# A minibinder against a DUF4242 domain

The starting design is a 93-residue minibinder with four strands and a helix. Its target is a DUF4242 domain-containing protein from Thermomonosporaceae.

Target: MLPPTTVYLAICLPPGTMPGGLAEIQLAIADAARKVTEAGHPVRYLNGMYMPAQTRLLCVFAAESEEAAHATVDLVRLPYVQMRAITDQWDQGPAPAD

Starting design: ERITVYAKTFPLPDGSRRIVIIVVFEAEESDDPDERPYGLQVVSAAVDPDKDRAYNQFFKNRADLERARERAQREAEREVEREQRRVERERRQ

A model of the two together, with the target as the first chain:
């Protein structure tokens, strides 16, 4: 049986400077995912998005575990705010209106 | 800050899936709702890595993929708008 793949969202802070380096950061994340996979922890970087007004980098991974996604973010030395496993359906929890 | 994550998986015609993720940011510590920063971002991605080869073949039909992504995004935006209005009503009471 193949290991299940779960989608994880990492909400990260960008590095201290961003002048034209966003594409390099995303390539570095993809390369780190490859290295973590080669070390025996399958993870793929699926997509990412930068939110300049919030200064947040959103990174989406498909991984065997949350730890694989954590290792990927750690390898590129990005601080992260949250790591979340993403469900297959609408999460009813958006009611954290405080 | 408060971060709410909302996600839905949409089937594609080839049997694969695209996940659409909505991330909502709001500040928790403002007494004035007009001063609360608010951010919303939609991110989509292919969910099934075993379908990467099939996904690459769909790259030749990029317009169809973009239309499916736009439909999924509009559906997600409608759901988020309903939730945002609900949250705002509760805050105003």

The binder lays nonpolar side chains across the target's sheet: Ile3 on target Ile11, Ile21 on target Val60 and Ile86, and Val43 on target Met49 and Leu58. Binder Glu1 and Asp52 form salt bridges with target Arg56 and Arg44, respectively, and the backbone of binder Ala7 hydrogen-bonds to that of target Trp90.

All structures and outcomes here are computational predictions, not experimental measurements. Each trial edits the template, meaning the best design so far. Residues belong to the binder unless marked as the target's.

## The first three strands

Problem 1. What follows from Gln41Lys/Glu83Val, in the third strand and the helix?

Solution. The calculation has no real preference, so the template stays. Lys41 rests on target Met49, Met51 and Leu58 just as glutamine does, presumably through its hydrocarbon stem. Position 83 has no lasting contact either way.

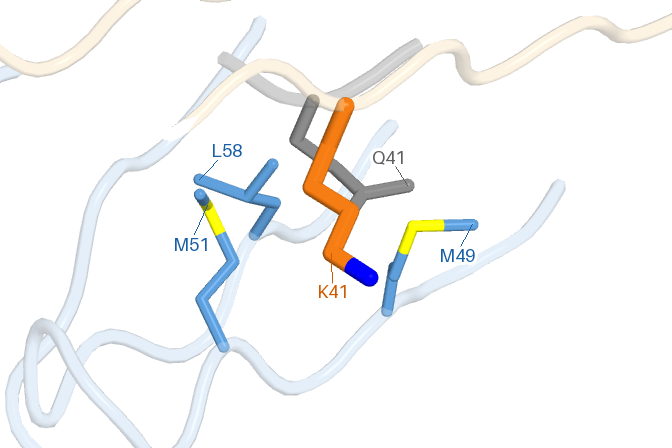
Gln41Lys beside target Met49, Met51 and Leu58, with the old side chain gray, the new one orange and target residues blue. Dashes in these pictures mark polar contacts in a single prediction; the text follows the consensus of the predictions, so the two can differ.

Problem 2. How does Thr9Val/Val20Ile fare in the first two strands?

Solution. Predicted binding is about the same. Val9 packs against target Asp88, which threonine only grazes, while position 20 still just brushes target Trp90. The binder shifts, and Lys8 gains a salt bridge to target Asp88 as Ile19 leaves target Ile86. These changes may cancel.

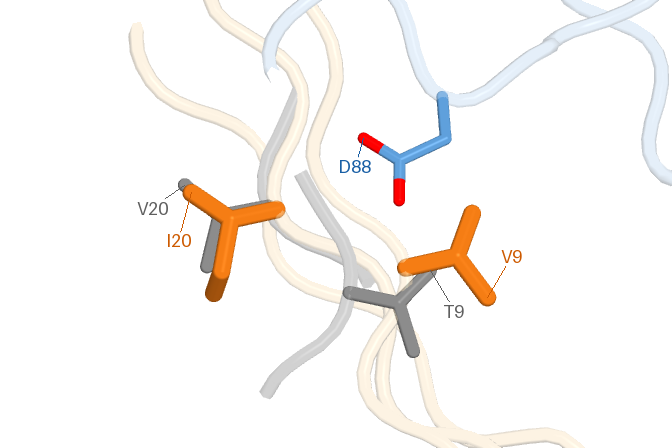
Thr9Val/Val20Ile, shown with target Asp88.

Problem 3. What happens with Lys8Arg/Ser44Trp, in the first and third strands?

Solution. It ties with the template by the score. Arg8 gives up lysine's packing on target Trp90 and only skims target Asp88, and the shifted Ile19 loses target Ile86. Position 44 bonds to target Asn47 through its backbone, which may be why even tryptophan fits.

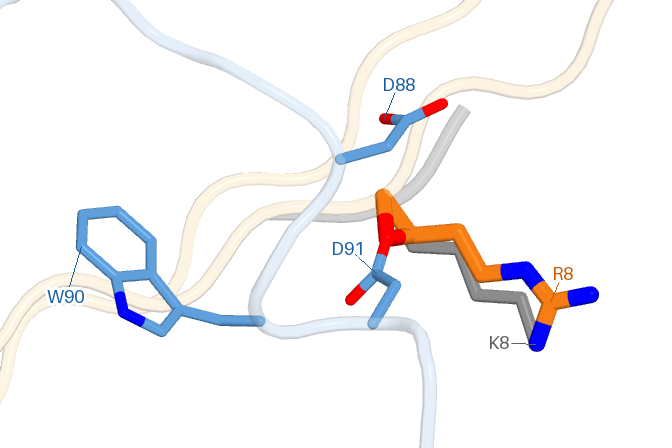
Lys8Arg with target Asp88, Trp90 and Asp91.

Problem 4. Does Arg2Met/Val5Tyr, in the first strand, change anything?

Solution. The result is essentially level. Position 2 stays off the interface. Val5 lies on target Leu9 and Arg84, whereas the longer Tyr5, in a shifted pose, packs on target Ile86, Gln89 and Ala95 and hydrogen-bonds to the backbone of target Ala85 and Ala95. A richer set of contacts need not score higher.

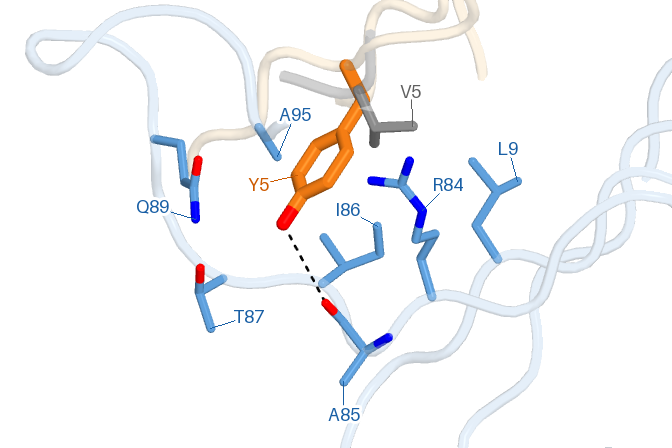
Val5Tyr among target Leu9, Arg84, Ala85, Ile86, Gln89 and Ala95.

Problem 5. And Ile3Gln/Val5Tyr/Ala7His, along the same strand?

Solution. This combination is disfavored by the calculation, and no reliable placement emerges. Tyr5 is tolerated in trial 4, so suspicion falls on its companions. Glutamine makes the contact with target Ile11 polar, and histidine adds a ring where the backbone meets target Trp90, but their effects cannot be separated.

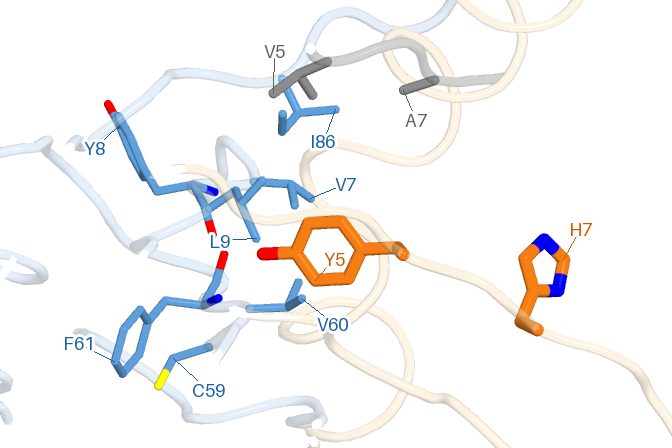
Ala7His and Val5Tyr laid onto the template's pose, near target Val7, Leu9, Val60 and Ile86.

## The fourth strand and the surrounding sheet

Problem 6. What does Ala54Gly/Tyr55Arg do in the fourth strand?

Solution. Predicted binding is stronger, and this becomes the template. Neither old residue holds the target steadily; afterward, Gly54 merely grazes target Met49 and Arg55 remains free. The binder resettles, however, bringing Gln73 and Glu77 of the helix onto target Trp90. Ala7 loses its backbone bond there, and Ile19 and Val23 lose packing. The benefit seems indirect and cannot be assigned to either edit.

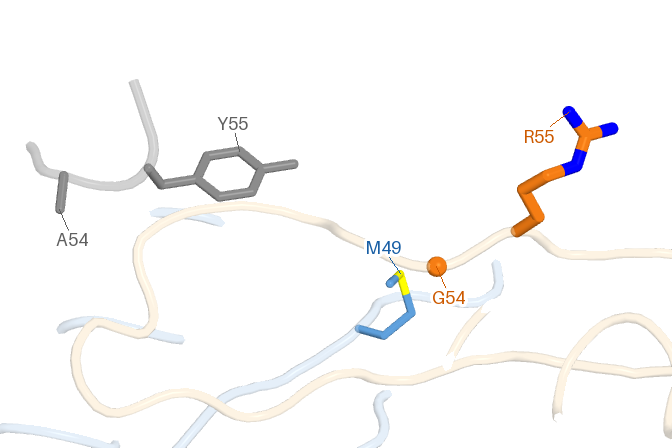
Ala54Gly/Tyr55Arg near target Met49, with the old binder laid onto the new pose.

Problem 7. How does Ala7Trp/Gln41Glu/Pro49Ile, spanning two strands and a loop, compare?

Solution. It is far inferior by the score, with no dependable pose. In the template, Ala7 sits against target Ile86, where tryptophan might be crowded. Glu41 puts a charge near target Met49 and Met51, and Ile49 removes a loop-stiffening proline near target Asn47. Any of these could contribute.

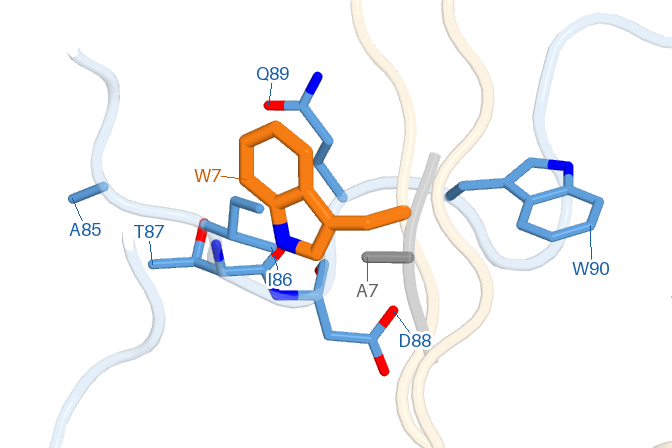
Ala7Trp beside the target stretch from Ala85 to Trp90.

Problem 8. What about Thr4Gln/Pro49Met/Lys51Asn, in the first strand and that same loop?

Solution. The calculation disfavors it and cannot place the binder with confidence. The old contacts explain little: Thr4 grazes target Pro96, Pro49 grazes target Asn47, and Lys51 has no steady partner. Losing proline again hints that loop shape matters, without establishing it.

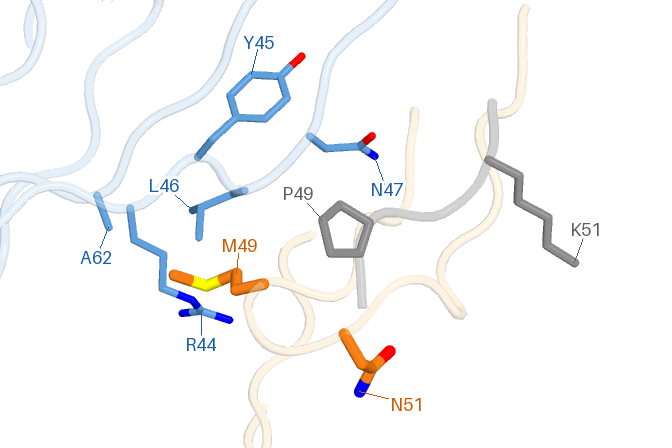
Pro49Met/Lys51Asn laid onto the template's pose, near target Arg44, Leu46 and Asn47.

Problem 9. Where does Val20Ile/Gly54Ser, in the second and fourth strands, leave the design?

Solution. With weaker predicted binding. Ile20 keeps valine's contact with target Trp90, and Ser54 packs on target Asn47. The pose moves: despite new packing in the first two strands, Ala76 and Glu77 lose target Trp90 and Val43 loses target Met49. Since Val20Ile is harmless in trial 2, the likelier cause is restoring a side chain at 54.

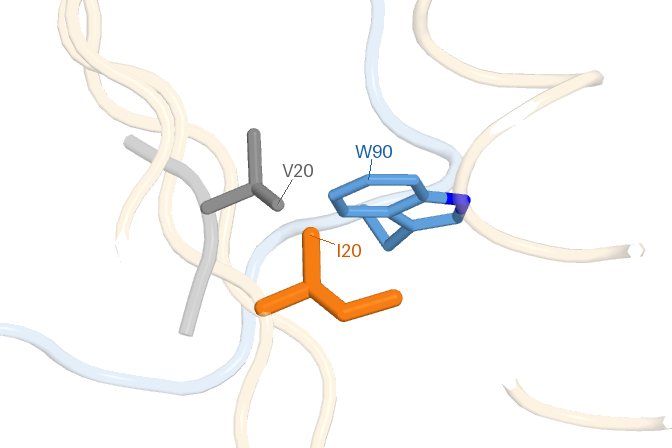
Val20Ile next to target Trp90.

## The first two strands and their neighbors

Problem 10. What comes of Val23Ile/Val47Asp/Ala63Glu, in the second strand, a loop and the helix?

Solution. It is strongly favored by the calculation and becomes the template. Val23 scarcely reaches target Leu58, while isoleucine, one carbon larger, packs on target Leu9. As the binder shifts, Val43 leaves target Met49, but Ile3, Val5 and Tyr6 gain target Leu58, Ile86 and Trp90, respectively. Better nonpolar filling is plausible, though Asp47 and Glu63, which lack steady contacts, may also contribute.

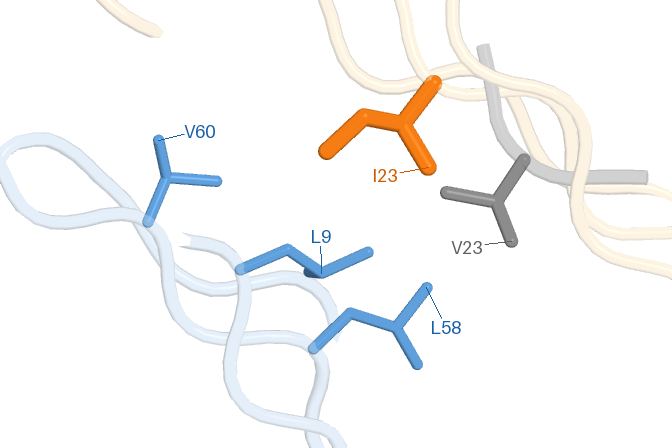
Val23Ile with target Leu9, Leu58 and Val60.

Problem 11. How does Ala7Leu/Val20Ile, in the first two strands, turn out?

Solution. The score barely moves, and the template stands. Leu7 keeps alanine's backbone bond, now with target Gln89, and adds packing on target Val7, Ile86 and Asp88. Ile20 stays on target Trp90. Possibly offsetting the gain, Thr9 loses its hydrogen bonds to target Asp88 and Ile19 leaves target Val7.

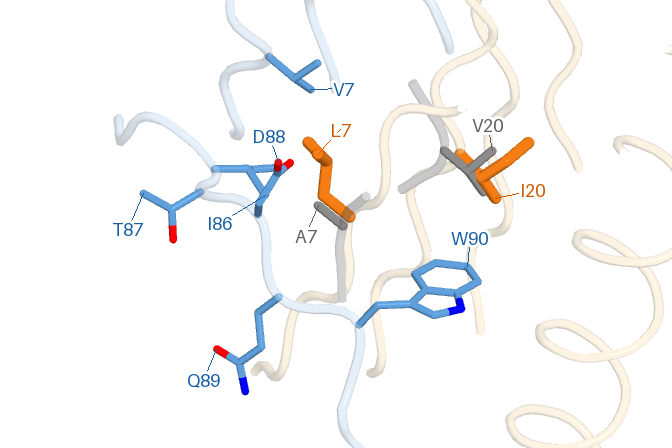
Ala7Leu/Val20Ile with target Val7, Ile86, Asp88, Gln89 and Trp90.

Problem 12. What is the effect of Tyr6Trp/Ile22Glu/Ile23Met in those strands?

Solution. Predicted binding is much weaker. Trp6 still meets target Trp90, and Met23 reaches target Leu58 as well as Leu9. Glu22, however, abandons isoleucine's packing on target Trp90, and Ile3, Thr9 and Ile19 also lose contacts. A carboxylate is a poor partner for an indole face, making it a likely culprit, though it is not isolated.

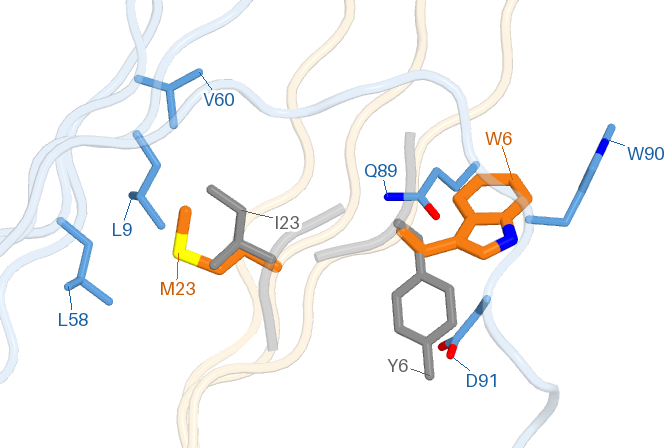
Tyr6Trp and Ile23Met with target Leu9, Leu58 and Trp90.

Problem 13. And Ile22Ser/Val43Met, in the second and third strands?

Solution. The variant is inferior by the score. Met43 retains valine's partners, target Leu46, Asn47 and Val60, but the small, polar Ser22 lets go of target Trp90. Ile21 also loses target Ile86, and Gln41 its bond to target Asn47. Together with trial 12, this suggests that position 22 needs nonpolar bulk.

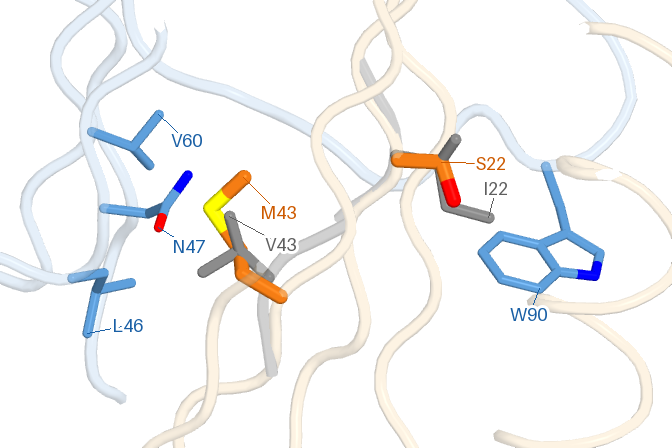
Ile22Ser/Val43Met with target Leu46, Asn47, Val60 and Trp90.

Problem 14. What does Ala7Ser/Lys8Arg do in the first strand?

Solution. The calculation rates it about even. Ser7 preserves the bond to target Gln89, which uses only backbone atoms. In this pose Arg8 packs on target Trp90 as lysine does, both offering a long stem to the ring.

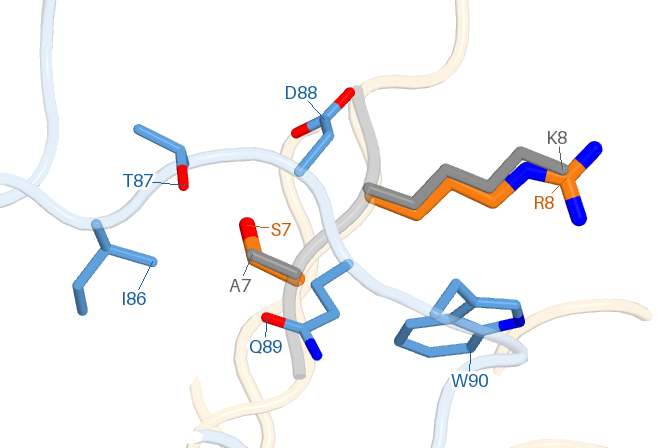
Ala7Ser/Lys8Arg beside target Asp88, Gln89 and Trp90.

## The target surface from Asn47 to Gln54

Problem 15. How does Gln41Lys/Ala45Val, in the third strand, fare on this template?

Solution. It is disfavored by the calculation. Here Gln41 hydrogen-bonds to target Asn47 and the backbone of target Leu58. Lys41 keeps only the first bond, and Asn56 loses its own to target Asn47. Val45 only brushes target Leu46, where alanine packs. Lysine may be harmless in trial 1 because Gln41 has no such bonds there, although Val45 could be responsible too.

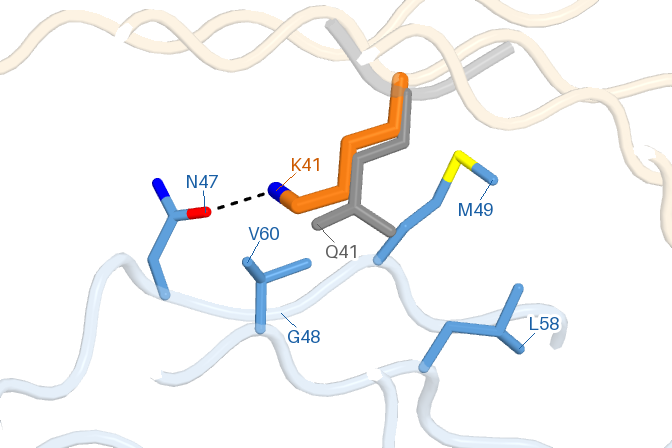
Gln41Lys among target Asn47, Gly48, Met49, Leu58 and Val60.

Problem 16. What follows from Phe25Arg/Gln41Arg/Glu77Leu, across two strands and the helix?

Solution. Predicted binding is far weaker. Phe25 covers target Met51, Gln54, Arg56 and Leu58; Arg25 hydrogen-bonds to target Gln54 but loses the last two, perhaps repelled by target Arg56. Arg41 trades glutamine's bonds for one to the backbone of target Gly48. Leu77 cannot hydrogen-bond to target Trp90 and hardly reaches it. The Glu1 salt bridge also goes, so no single cause stands out.

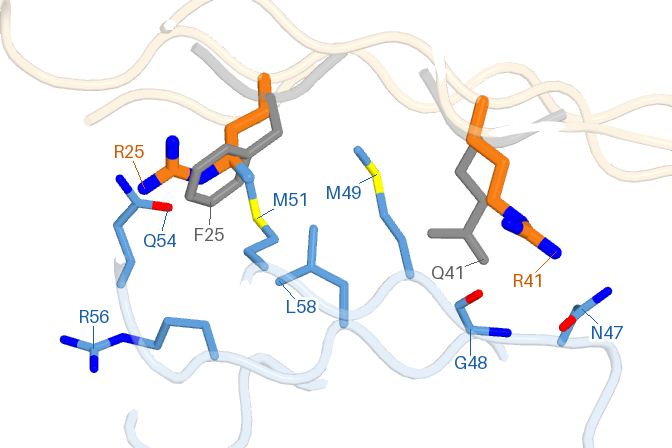
Phe25Arg and Gln41Arg with target Asn47, Gly48, Met49, Met51, Gln54, Arg56 and Leu58.

Problem 17. What does Glu35Asp/Asn56Phe do, in a loop and the fourth strand?

Solution. It falls below the template by the score. Glu35 packs on target Ala53 and hydrogen-bonds to target Gln54, while the shorter aspartate scarcely reaches either. Phe56 packs on target Gly48 and Met49 but cannot replace asparagine's bonds to target Asn47 and the Gly48 backbone. Either polar loss could matter.

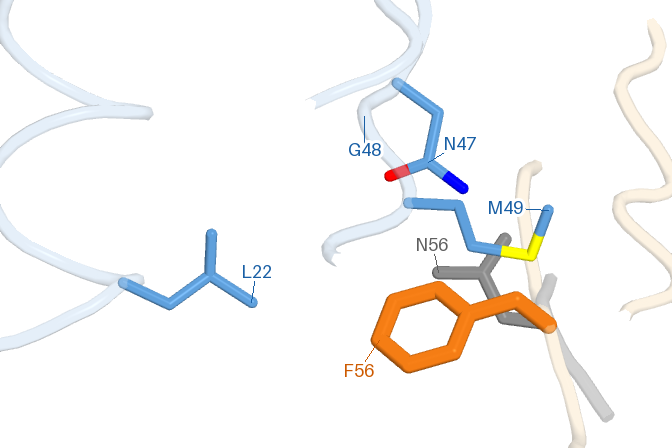
Asn56Phe with target Leu22, Asn47, Gly48 and Met49.

## The whole interface

The best design is that of trial 10, carrying Val23Ile/Val47Asp/Ala54Gly/Tyr55Arg/Ala63Glu. It is far superior to the start by the score, and its interface is predicted with confidence.

Final design: ERITVYAKTFPLPDGSRRIVIIIVFEAEESDDPDERPYGLQVVSAADDPDKDRGRNQFFKNREDLERARERAQREAEREVEREQRRVERERRQ

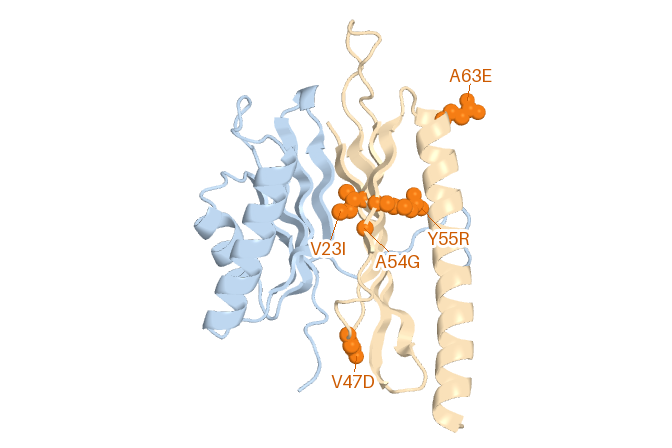
The final complex, with the target pale blue, the binder pale orange and side chains that differ from the start as orange spheres.

The predictions favor nonpolar coverage of the target's sheet by Ile3, Ile21, Ile23, Phe25 and Val43. They also favor enclosing target Trp90, with Tyr6, Val20 and Ile22 from the strands, a long stem at 8, and Gln73, Ala76 and Glu77 from the helix.

Polar partners need suitable reach and bonding groups: Gln41 and Asn56 for target Asn47 and nearby backbone, and Glu35 for target Gln54. Glu1 and Asp52 supply acids for target Arg56 and Arg44. Position 7 bonds through its backbone and accepts alanine, serine or leucine, while glycine appears preferable at 54.

Judging from combined edits, the predictions argue against polar residues at 3 and 22, arginine at 25, rings at 7, replacing Pro49, and giving up the hydrogen bonds at 35, 41, 56 and 77.